# Shaping a nanobody against a bacteriophage protein

The target is a bacteriophage protein from Betaproteobacteria, or possibly one domain of it. Its site combines strands bearing several hydrophobic side chains with loops that present prolines, tyrosines and polar residues.

Target sequence: MANVPLTGTYISSDKNFTFKITSADASNGVIAGTYTTNYSPIGAFASEGNVGHYGWVFSKAQGKDGVAPFNISFGGSQRPDQRPYNIVDSWNGAYLTNNTIVAEGTRSFVNSDGVVEVGSLGTLKFTLG

Starting nanobody (VHH): QVQLQESGGGLVQAGGSLRLSCAASGSTSGIVVMGWYRQAPGKQRELVAAISRGGTTNYANSVKGRFTISRDNAANTVYLQMNSLKPEDTAVYYCNVLSIRSPRDMKDYWGQGTQVTVSS

Here is the predicted structure of the unmutated complex.
């Protein structure tokens, strides 16, 4: 459906992040599902529930078949145990008319000097599997 | 890659003490958290204590007041002083380090484990 993300599992181009959409509420833009990252100290880790948001259409862009791309954001956080660290991932980007997501990822974390840092996860393409 | 060498386990009477040591070698520049986990037979592995590079500590409730974690950042070595030991502390204790080199390069490393047995 135009300007609504399809349900399903979107896999990053490096295969280390997934974004599963189980529902997307057109009235408020809330996305329910699962965010998963392999870049966690404990291996794969998932955040579930309300994991993203969508809605703002790029009004001057045209996609394939007349469908316009729209903004999408998603992410998750983890404190997998009581160790003095945590990570928070935030992805912000665009849902394209070919049902892919291109997003820039940001992670807040504790670095090797014990200081809170915000760093880039880079720009990745997420493809519906 | 990080290699971990544990020492200090063994058999001890209830009420006794042990001191575990773990030295990290290899690519140690990214180590931010060092700590100890334990696993008893039939149980899941659990965090015992952790310490950050800056000295922030975290302990399992079951060991607070009895165990003390410390680290020597220059030697990349973490210590666990275990006092007032109880039979329920019997487990294999694993050294763990969290290495963070970049947002995309975060990894746990684990030692082979050292047995701690507390007899009544």
């Amino acid at each position: 459906m135009a300007n609504v993300p399809l349900t399903g599992t979107y896999i990053s181009s490096d295969k280390n992040f997934t974004f599963k959409i189980t529902s997307a509420d057109a009235s408020n833009g809330v996305i329910a599902g699962t965010y998963t990252t392999n870049y966690s100290p404990i291996g794969a880790f998932a955040s579930e529930g309300n994991v993203g948001h969508y809605g703002w259409v790029f009004s001057k862009a045209q996609g394939k078949d007349g469908v316009a791309p729209f903004n999408i954001s998603f992410g998750g956080s983890q404190r997998p145990d009581q160790r003095p660290y945590n990570i928070v991932d935030s992805w912000n980007g665009a849902y394209l008319t070919n049902n892919t997501i291109v997003a820039e990822g940001t992670r807040s974390f504790v670095n090797s000097d014990g200081v809170v840092e915000v760093g880039s996860l880079g720009t990745l393409k997420f493809t519906l599997g | 890659q990080v290699q971990l060498q544990e020492s200090g386990g063994g058999l001890v009477q209830a009420g006794g003490s042990l001191r575990l040591s773990c030295a990290a070698s290899g690519s140690t520049s990214g180590i931010v958290v060092m700590g100890w986990y334990r696993q008893a037979p039939g149980k899941q592995r659990e965090l015992v204590a952790a310490i950050s590079r800056g000295g922030t500590t975290n302990y399992a409730n079951s060991v607070k007041g009895r165990f003390t974690i410390s680290r020597d950042n220059a030697a990349n070595t973490v210590y666990l002083q275990m006092n007032s030991l109880k039979p329920e502390d019997t487990a294999v204790y694993y050294c763990n380090v969290l290495s963070i080199r970049s947002p995309r390069d975060m990894k746990d490393y684990w030692g082979q484990g050292t047995q701690v047995t507390v007899s009544s």

Residues are numbered sequentially along each chain, not by an antibody scheme. Each round makes one or two swaps in the binding loops (CDRs) of the working design, the best binder so far. All structures and outcomes here are computed predictions, and none has been checked by experiment.

## CDR3 across the strands and nearby loops

What does Met106→Ser + Asp108→Arg do? The binder's Met106 rests against target Ile87, Arg107 and Phe109, while its Asp108 makes a backbone hydrogen bond with target Pro41 and a salt bridge with target Arg83. Predicted affinity decreases, and no reliable binding arrangement emerges. Lost hydrophobic contact or a positive charge facing Arg83 could be responsible.

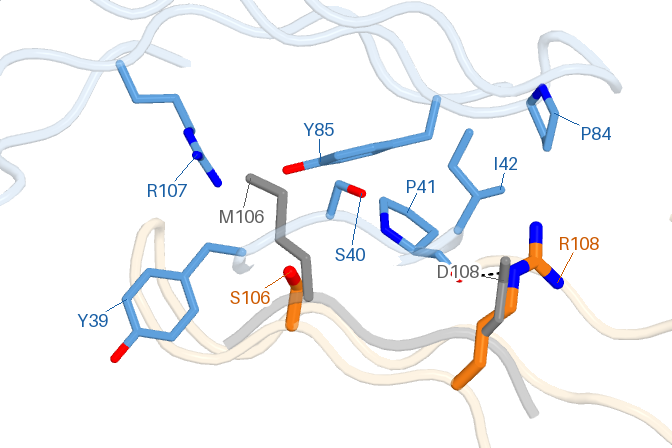
Met106→Ser + Asp108→Arg near target Pro41, Tyr85 and Arg107, with old side chains in gray, new ones in orange and target residues in blue. Here and below, any dashes link polar atoms that lie close in one sampled model; only those that persist from model to model count as bonds in the text.

How does Leu98→Val + Arg104→Tyr fare? The leucine touches target Pro41 and Tyr85, and the arginine lies along target Tyr39 and Leu121, hydrogen bonding to the latter's backbone. The modelled interaction gets weaker, leaving the binder's placement uncertain. Valine may be too short, or tyrosine unable to replace arginine's flexible reach.

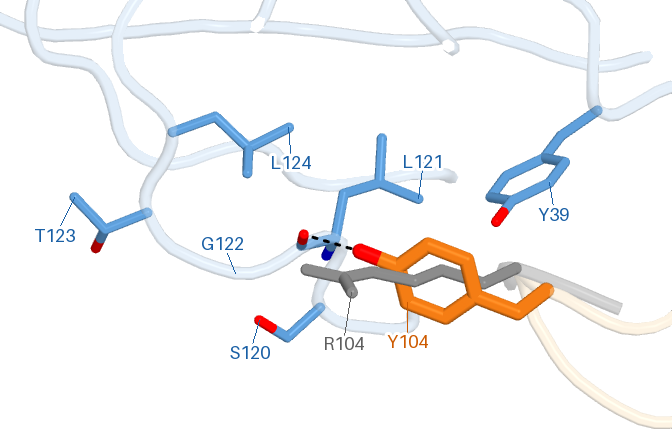
Arg104→Tyr beside target Tyr39, Leu121 and Leu124.

## CDR1 and CDR2 at the target's Ser112 and Pro84 loops

What follows from Arg53→Ser? The arginine contacts target Ser112 and Asp113 and hydrogen bonds to the Ser112 backbone. Predicted affinity increases greatly, and the swap enters the working design. Serine keeps that bond and the Ser112 contact. The backbone of binder Ser29 now also bonds to Ser112, and binder Pro103 settles against target Arg107, although binder Tyr37 loses its bond to target Asp81. A compact side chain probably lets the loops seat more comfortably.

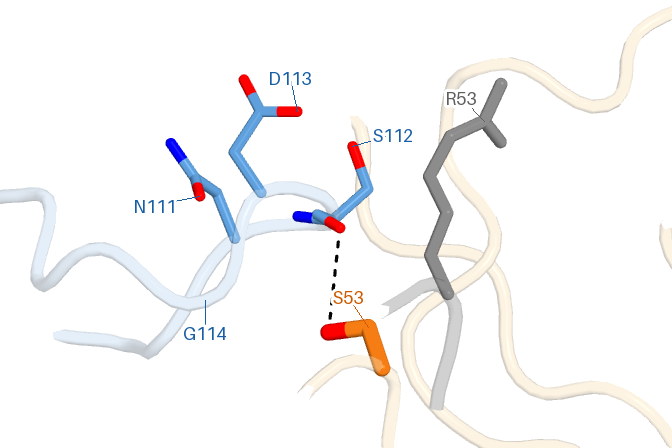
Arg53→Ser beside the target stretch from Asn111 to Gly114.

What about Gly30→Asn? This glycine only grazes target Ser112. The modelled interaction weakens. Asparagine adds no real contact, and although binder Tyr37 regains its bond to target Asp81, binder Val33 and Leu47 lose contact with target Pro84 and Gln82, respectively. Glycine may allow a loop shape that suits asparagine less well.

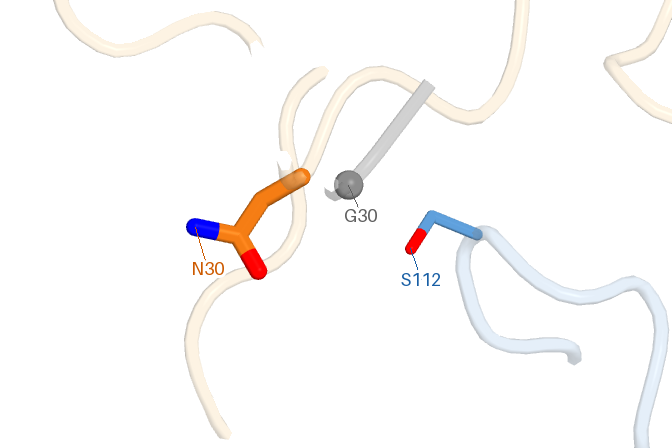
Gly30→Asn near target Ser112.

How does the interface respond to Ser52→Val + Ser53→Gly? Binder Ser52 sits against target Pro84, while binder Ser53 touches and hydrogen bonds to target Ser112. Predicted affinity decreases sharply. Valine still meets Pro84, but glycine hardly reaches the target, and binder Val33 comes away from target Arg83 and Pro84. Removing the side chain at 53 may loosen the fit, or branching at 52 may distort it.

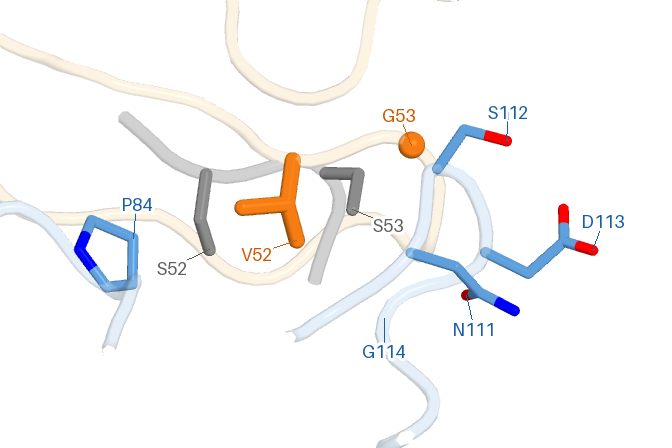
Ser52→Val + Ser53→Gly with target Pro84, Ser112 and Asp113.

What happens with Val32→Gly? In the working design, this valine leans on target Asn111. The modelled interaction gets weaker. Glycine merely brushes target Ser112, and despite some new CDR3 contacts, binder Ser29 loses its bond to Ser112 and binder Ser52 leaves target Pro84. Valine's bulk likely helps position CDR1.

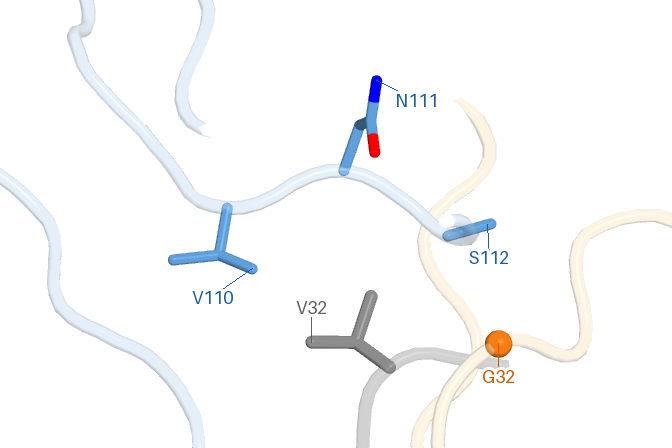
Val32→Gly beside target Val110, Asn111 and Ser112.

Where does Ser53→Val + Asn58→Arg lead? The serine and asparagine hydrogen bond to the target backbone at Ser112 and Gln82, respectively. Predicted affinity is about unchanged, so neither swap is kept. Valine touches Ser112 without the bond, while arginine retains the Gln82 bond and lies against target Gln82 and Pro84. Modest size may matter more than a hydroxyl at 53, or the two swaps may offset each other.

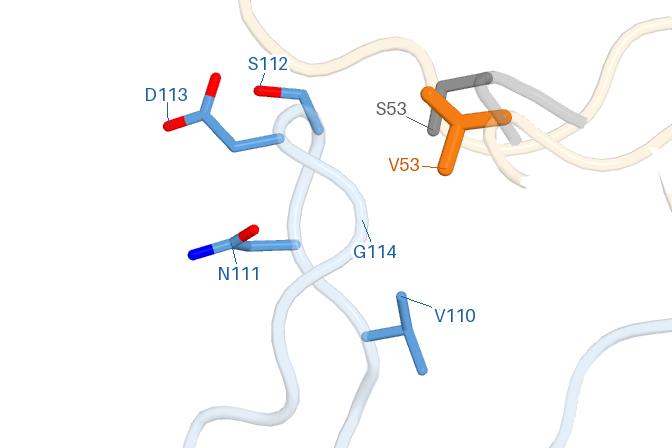
Ser53→Val beside target Asn111, Ser112 and Asp113.

What is the effect of Ile31→Leu? The isoleucine makes only glancing contact with target Ser112. The modelled interaction weakens. Leucine is equally peripheral, but binder Ser29 loses its bond to Ser112 and binder Leu47 leaves target Gln82, while binder Val32 picks up target Val110. The swapped residue's own contacts do not explain the result.

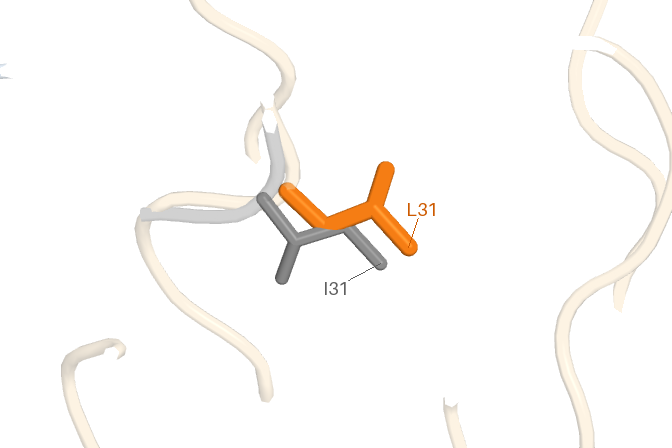
Ile31→Leu, with no target residue close enough to be drawn.

## Around the target's Pro41, Arg83 and Leu121

What comes of Ile31→Val + Asp108→Asn? The isoleucine skims target Ser112, and the aspartate forms a salt bridge with target Arg83. Predicted affinity increases, and both swaps join the working design. Valine stays at the margin, while asparagine hydrogen bonds to both Arg83 and the backbone of target Pro41. Binder Met106 gains contact with target Ser40, and binder Ser53 gives up its bond to Ser112. An amide can both donate and accept hydrogen bonds, which may suit this spot, though either swap could account for the gain.

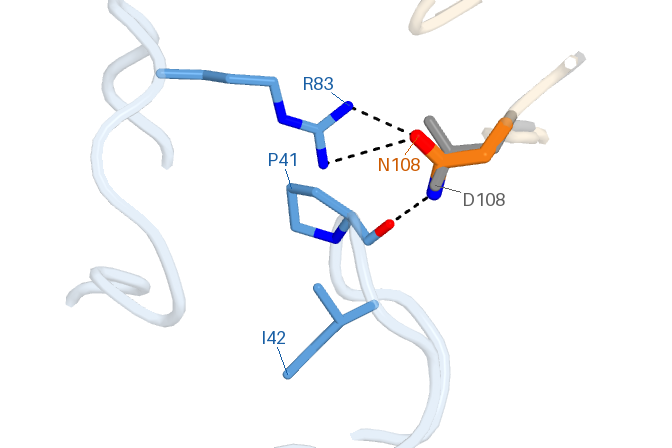
Asp108→Asn with target Pro41, Ile42 and Arg83.

How does Arg104→Ser + Asn108→Leu play out? The arginine now forms a salt bridge with target Asp14 alongside its contacts with target Tyr39 and Leu121, and the asparagine links target Pro41 and Arg83. The modelled interaction gets much weaker, with no dependable placement. Serine probably cannot span arginine's partners, and leucine's side chain cannot form hydrogen bonds.

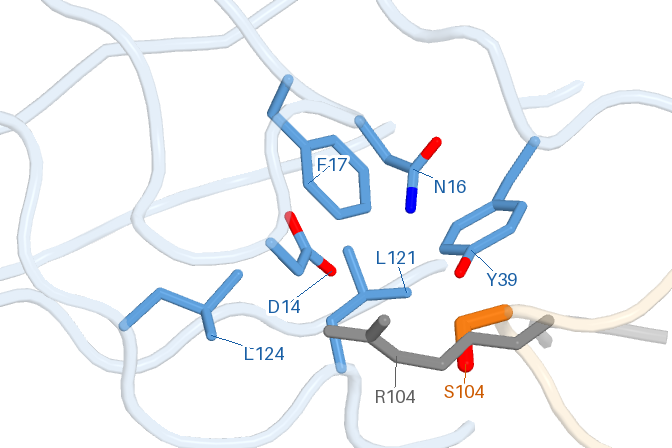
Arg104→Ser among target Asp14, Phe17, Tyr39 and Leu121.

What does Leu98→Phe bring? The leucine nestles among target Pro41, Arg83 and Tyr85. Predicted affinity decreases steeply. Phenylalanine keeps Pro41 and Tyr85 but loses Arg83, suggesting that the larger, rigid ring fits poorly among this design's side chains.

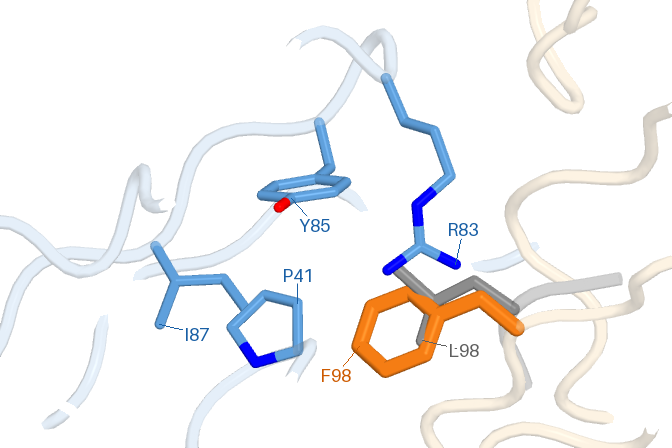
Leu98→Phe among target Pro41, Arg83, Tyr85 and Ile87.

What if the swaps are Ala50→Ile + Asn58→Pro? The alanine lies against target Arg83 and Pro84, and the asparagine bonds to the backbone of target Gln82. The modelled interaction becomes far weaker, and the complex is too uncertain to read contacts from. Isoleucine may crowd the target loop, while proline cannot donate a hydrogen bond and may bend the binder's backbone.

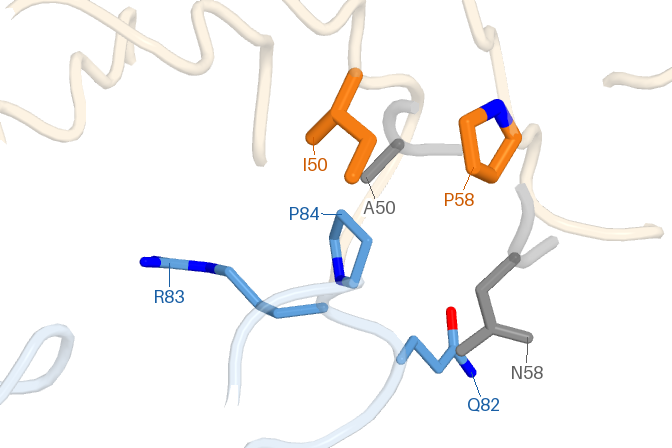
Ala50→Ile + Asn58→Pro beside target Gln82, Arg83 and Pro84.

What results from Ser53→Arg + Asn108→Asp? The serine now touches target Ser112 and bonds to the backbones of target Asn111 and Gly114, while the asparagine bonds to target Pro41 and Arg83. Predicted affinity decreases greatly, and no convincing arrangement is found. Both swaps restore starting residues, so the result agrees with the inference that a compact residue suits 53 and an amide suits 108.

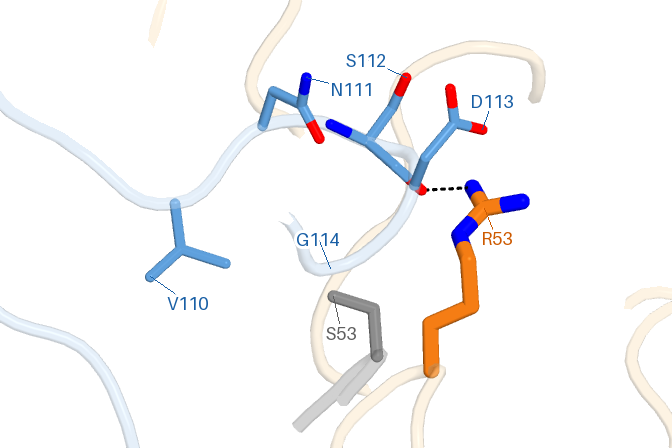
Ser53→Arg beside the target stretch from Val110 to Gly114.

How does Asn58→Leu + Arg104→Glu compare? The asparagine bonds to the backbone of target Gln82, and the arginine engages target Asp14, Tyr39 and Leu121. The modelled interaction weakens markedly, and the binder has no well-defined position. Glutamate would plausibly be repelled by Asp14, although losing the side-chain hydrogen bond at 58 may also contribute.

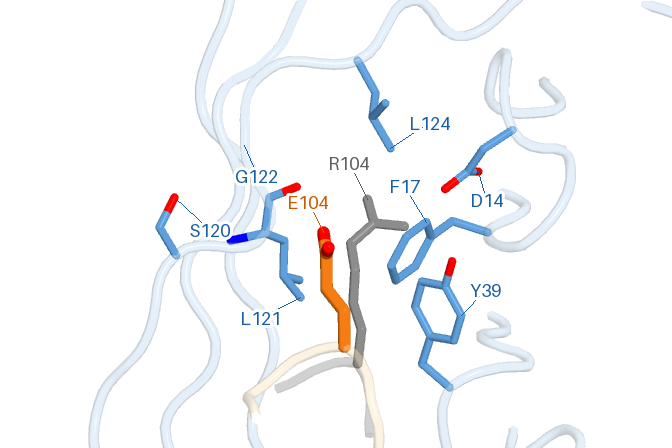
Arg104→Glu near target Asp14, Tyr39 and Leu121.

And Val32→Ser + Arg104→Glu? The valine contacts target Asn111 and Ser112, and the arginine has the same partners as before. Predicted affinity again decreases by a wide margin, without a trustworthy complex. The shared glutamate points toward charge reversal as a cause, but it is never tried alone, and shrinking binder Val32 is already costly in the glycine swap.

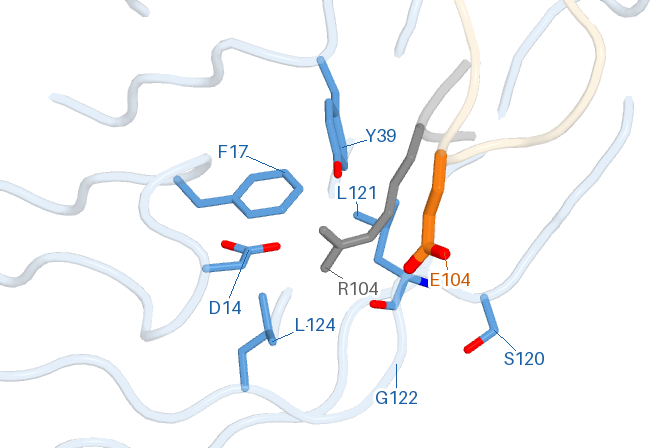
Arg104→Glu with target Asp14, Phe17 and Leu124.

## CDR3 beside the target's Pro41 loop, with swaps in CDR2

What does Ile51→Val + Met106→Leu do? The isoleucine scarcely reaches target Pro84, while the methionine contacts target Ser40, Pro41, Ile87 and Arg107. The modelled interaction gets stronger, and both swaps are carried forward. Valine remains peripheral, and leucine rests on target Tyr39 and Pro41. Binder Pro103 gains target Leu121, while binder Val32 loses target Ser112. Branched leucine may fit the tyrosine and proline rings more snugly, though an indirect effect from position 51 is also possible.

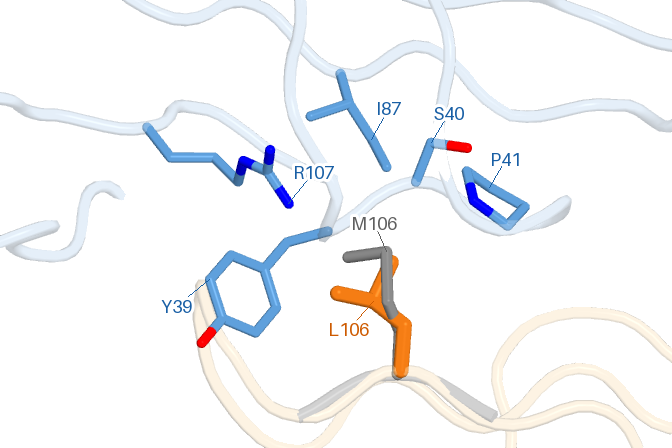
Met106→Leu among target Tyr39, Pro41, Ile87 and Arg107.

How does this working design take Thr57→Ile + Leu98→Phe? The threonine has no consistent target contact, and the leucine touches target Pro41, Arg83 and Tyr85. Predicted affinity holds roughly steady, and the swaps are not adopted. Isoleucine likewise finds no lasting partner, while phenylalanine meets target Pro41, Tyr85 and Ile87. Since the same ring is very costly earlier, its effect seems to depend on context. Leucine at 106 may leave it more room, but the differences at 51 and 57 could also matter.

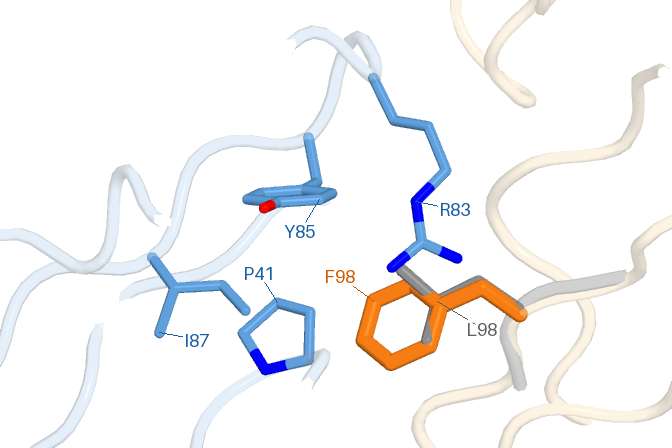
Leu98→Phe beside target Pro41, Arg83, Tyr85 and Ile87.

What happens with Asn96→Arg? The asparagine hydrogen bonds to target Arg83. The modelled interaction gets far weaker, and the binder cannot be placed with confidence. Arginine probably replaces a hydrogen bond acceptor with excess bulk and a repelling positive charge.

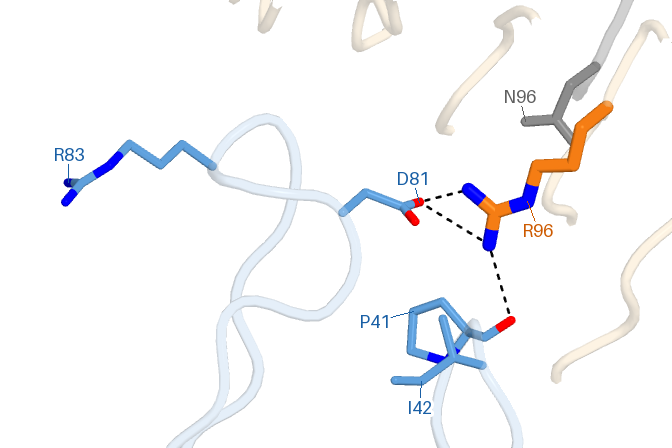
Asn96→Arg near target Pro41, Asp81 and Arg83.

## The whole interface

The best design carries Ile31→Val + Ile51→Val + Arg53→Ser + Met106→Leu + Asp108→Asn. Its predicted affinity is far higher than the starting nanobody's, and its interface is modelled with confidence.

Final sequence: QVQLQESGGGLVQAGGSLRLSCAASGSTSGVVVMGWYRQAPGKQRELVAAVSSGGTTNYANSVKGRFTISRDNAANTVYLQMNSLKPEDTAVYYCNVLSIRSPRDLKNYWGQGTQVTVSS

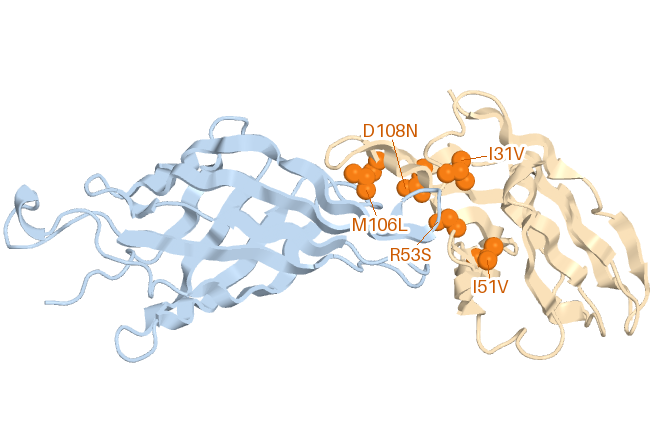
The whole final complex, with the target in pale blue, the binder in pale orange and side chains that differ from the start as orange spheres.

Around target Arg83, the predictions favor neutral hydrogen bonding partners, supplied by binder Tyr37, Asn96 and Asn108. Binder Leu98 and Leu106 provide medium-sized hydrophobic cover for target Pro41. Small binder residues, Ala50 and Ser52, sit against target Pro84, and binder Asn58 bonds to the neighboring backbone.

Along the strands, binder Ile100 and Pro103 cover target Phe109. The favored residue at binder position 104 is a long, positive arginine, which pairs with target Asp14 and lies against target Phe17, Tyr39 and Leu121. At the target's Ser112 loop, the predictions favor a compact side chain at binder position 53, where serine gives the only gain traced to a single swap, with binder Gly30 and Val32 left in place.

In the binder, the predictions argue against arginine at 53 or 96, asparagine at 30, leucine at 31 and glycine at 32, and phenylalanine at 98 is at best tolerated. Paired swaps also caution, less directly, against replacing Arg104, crowding position 50, or removing side-chain hydrogen bonding at 58 or 108.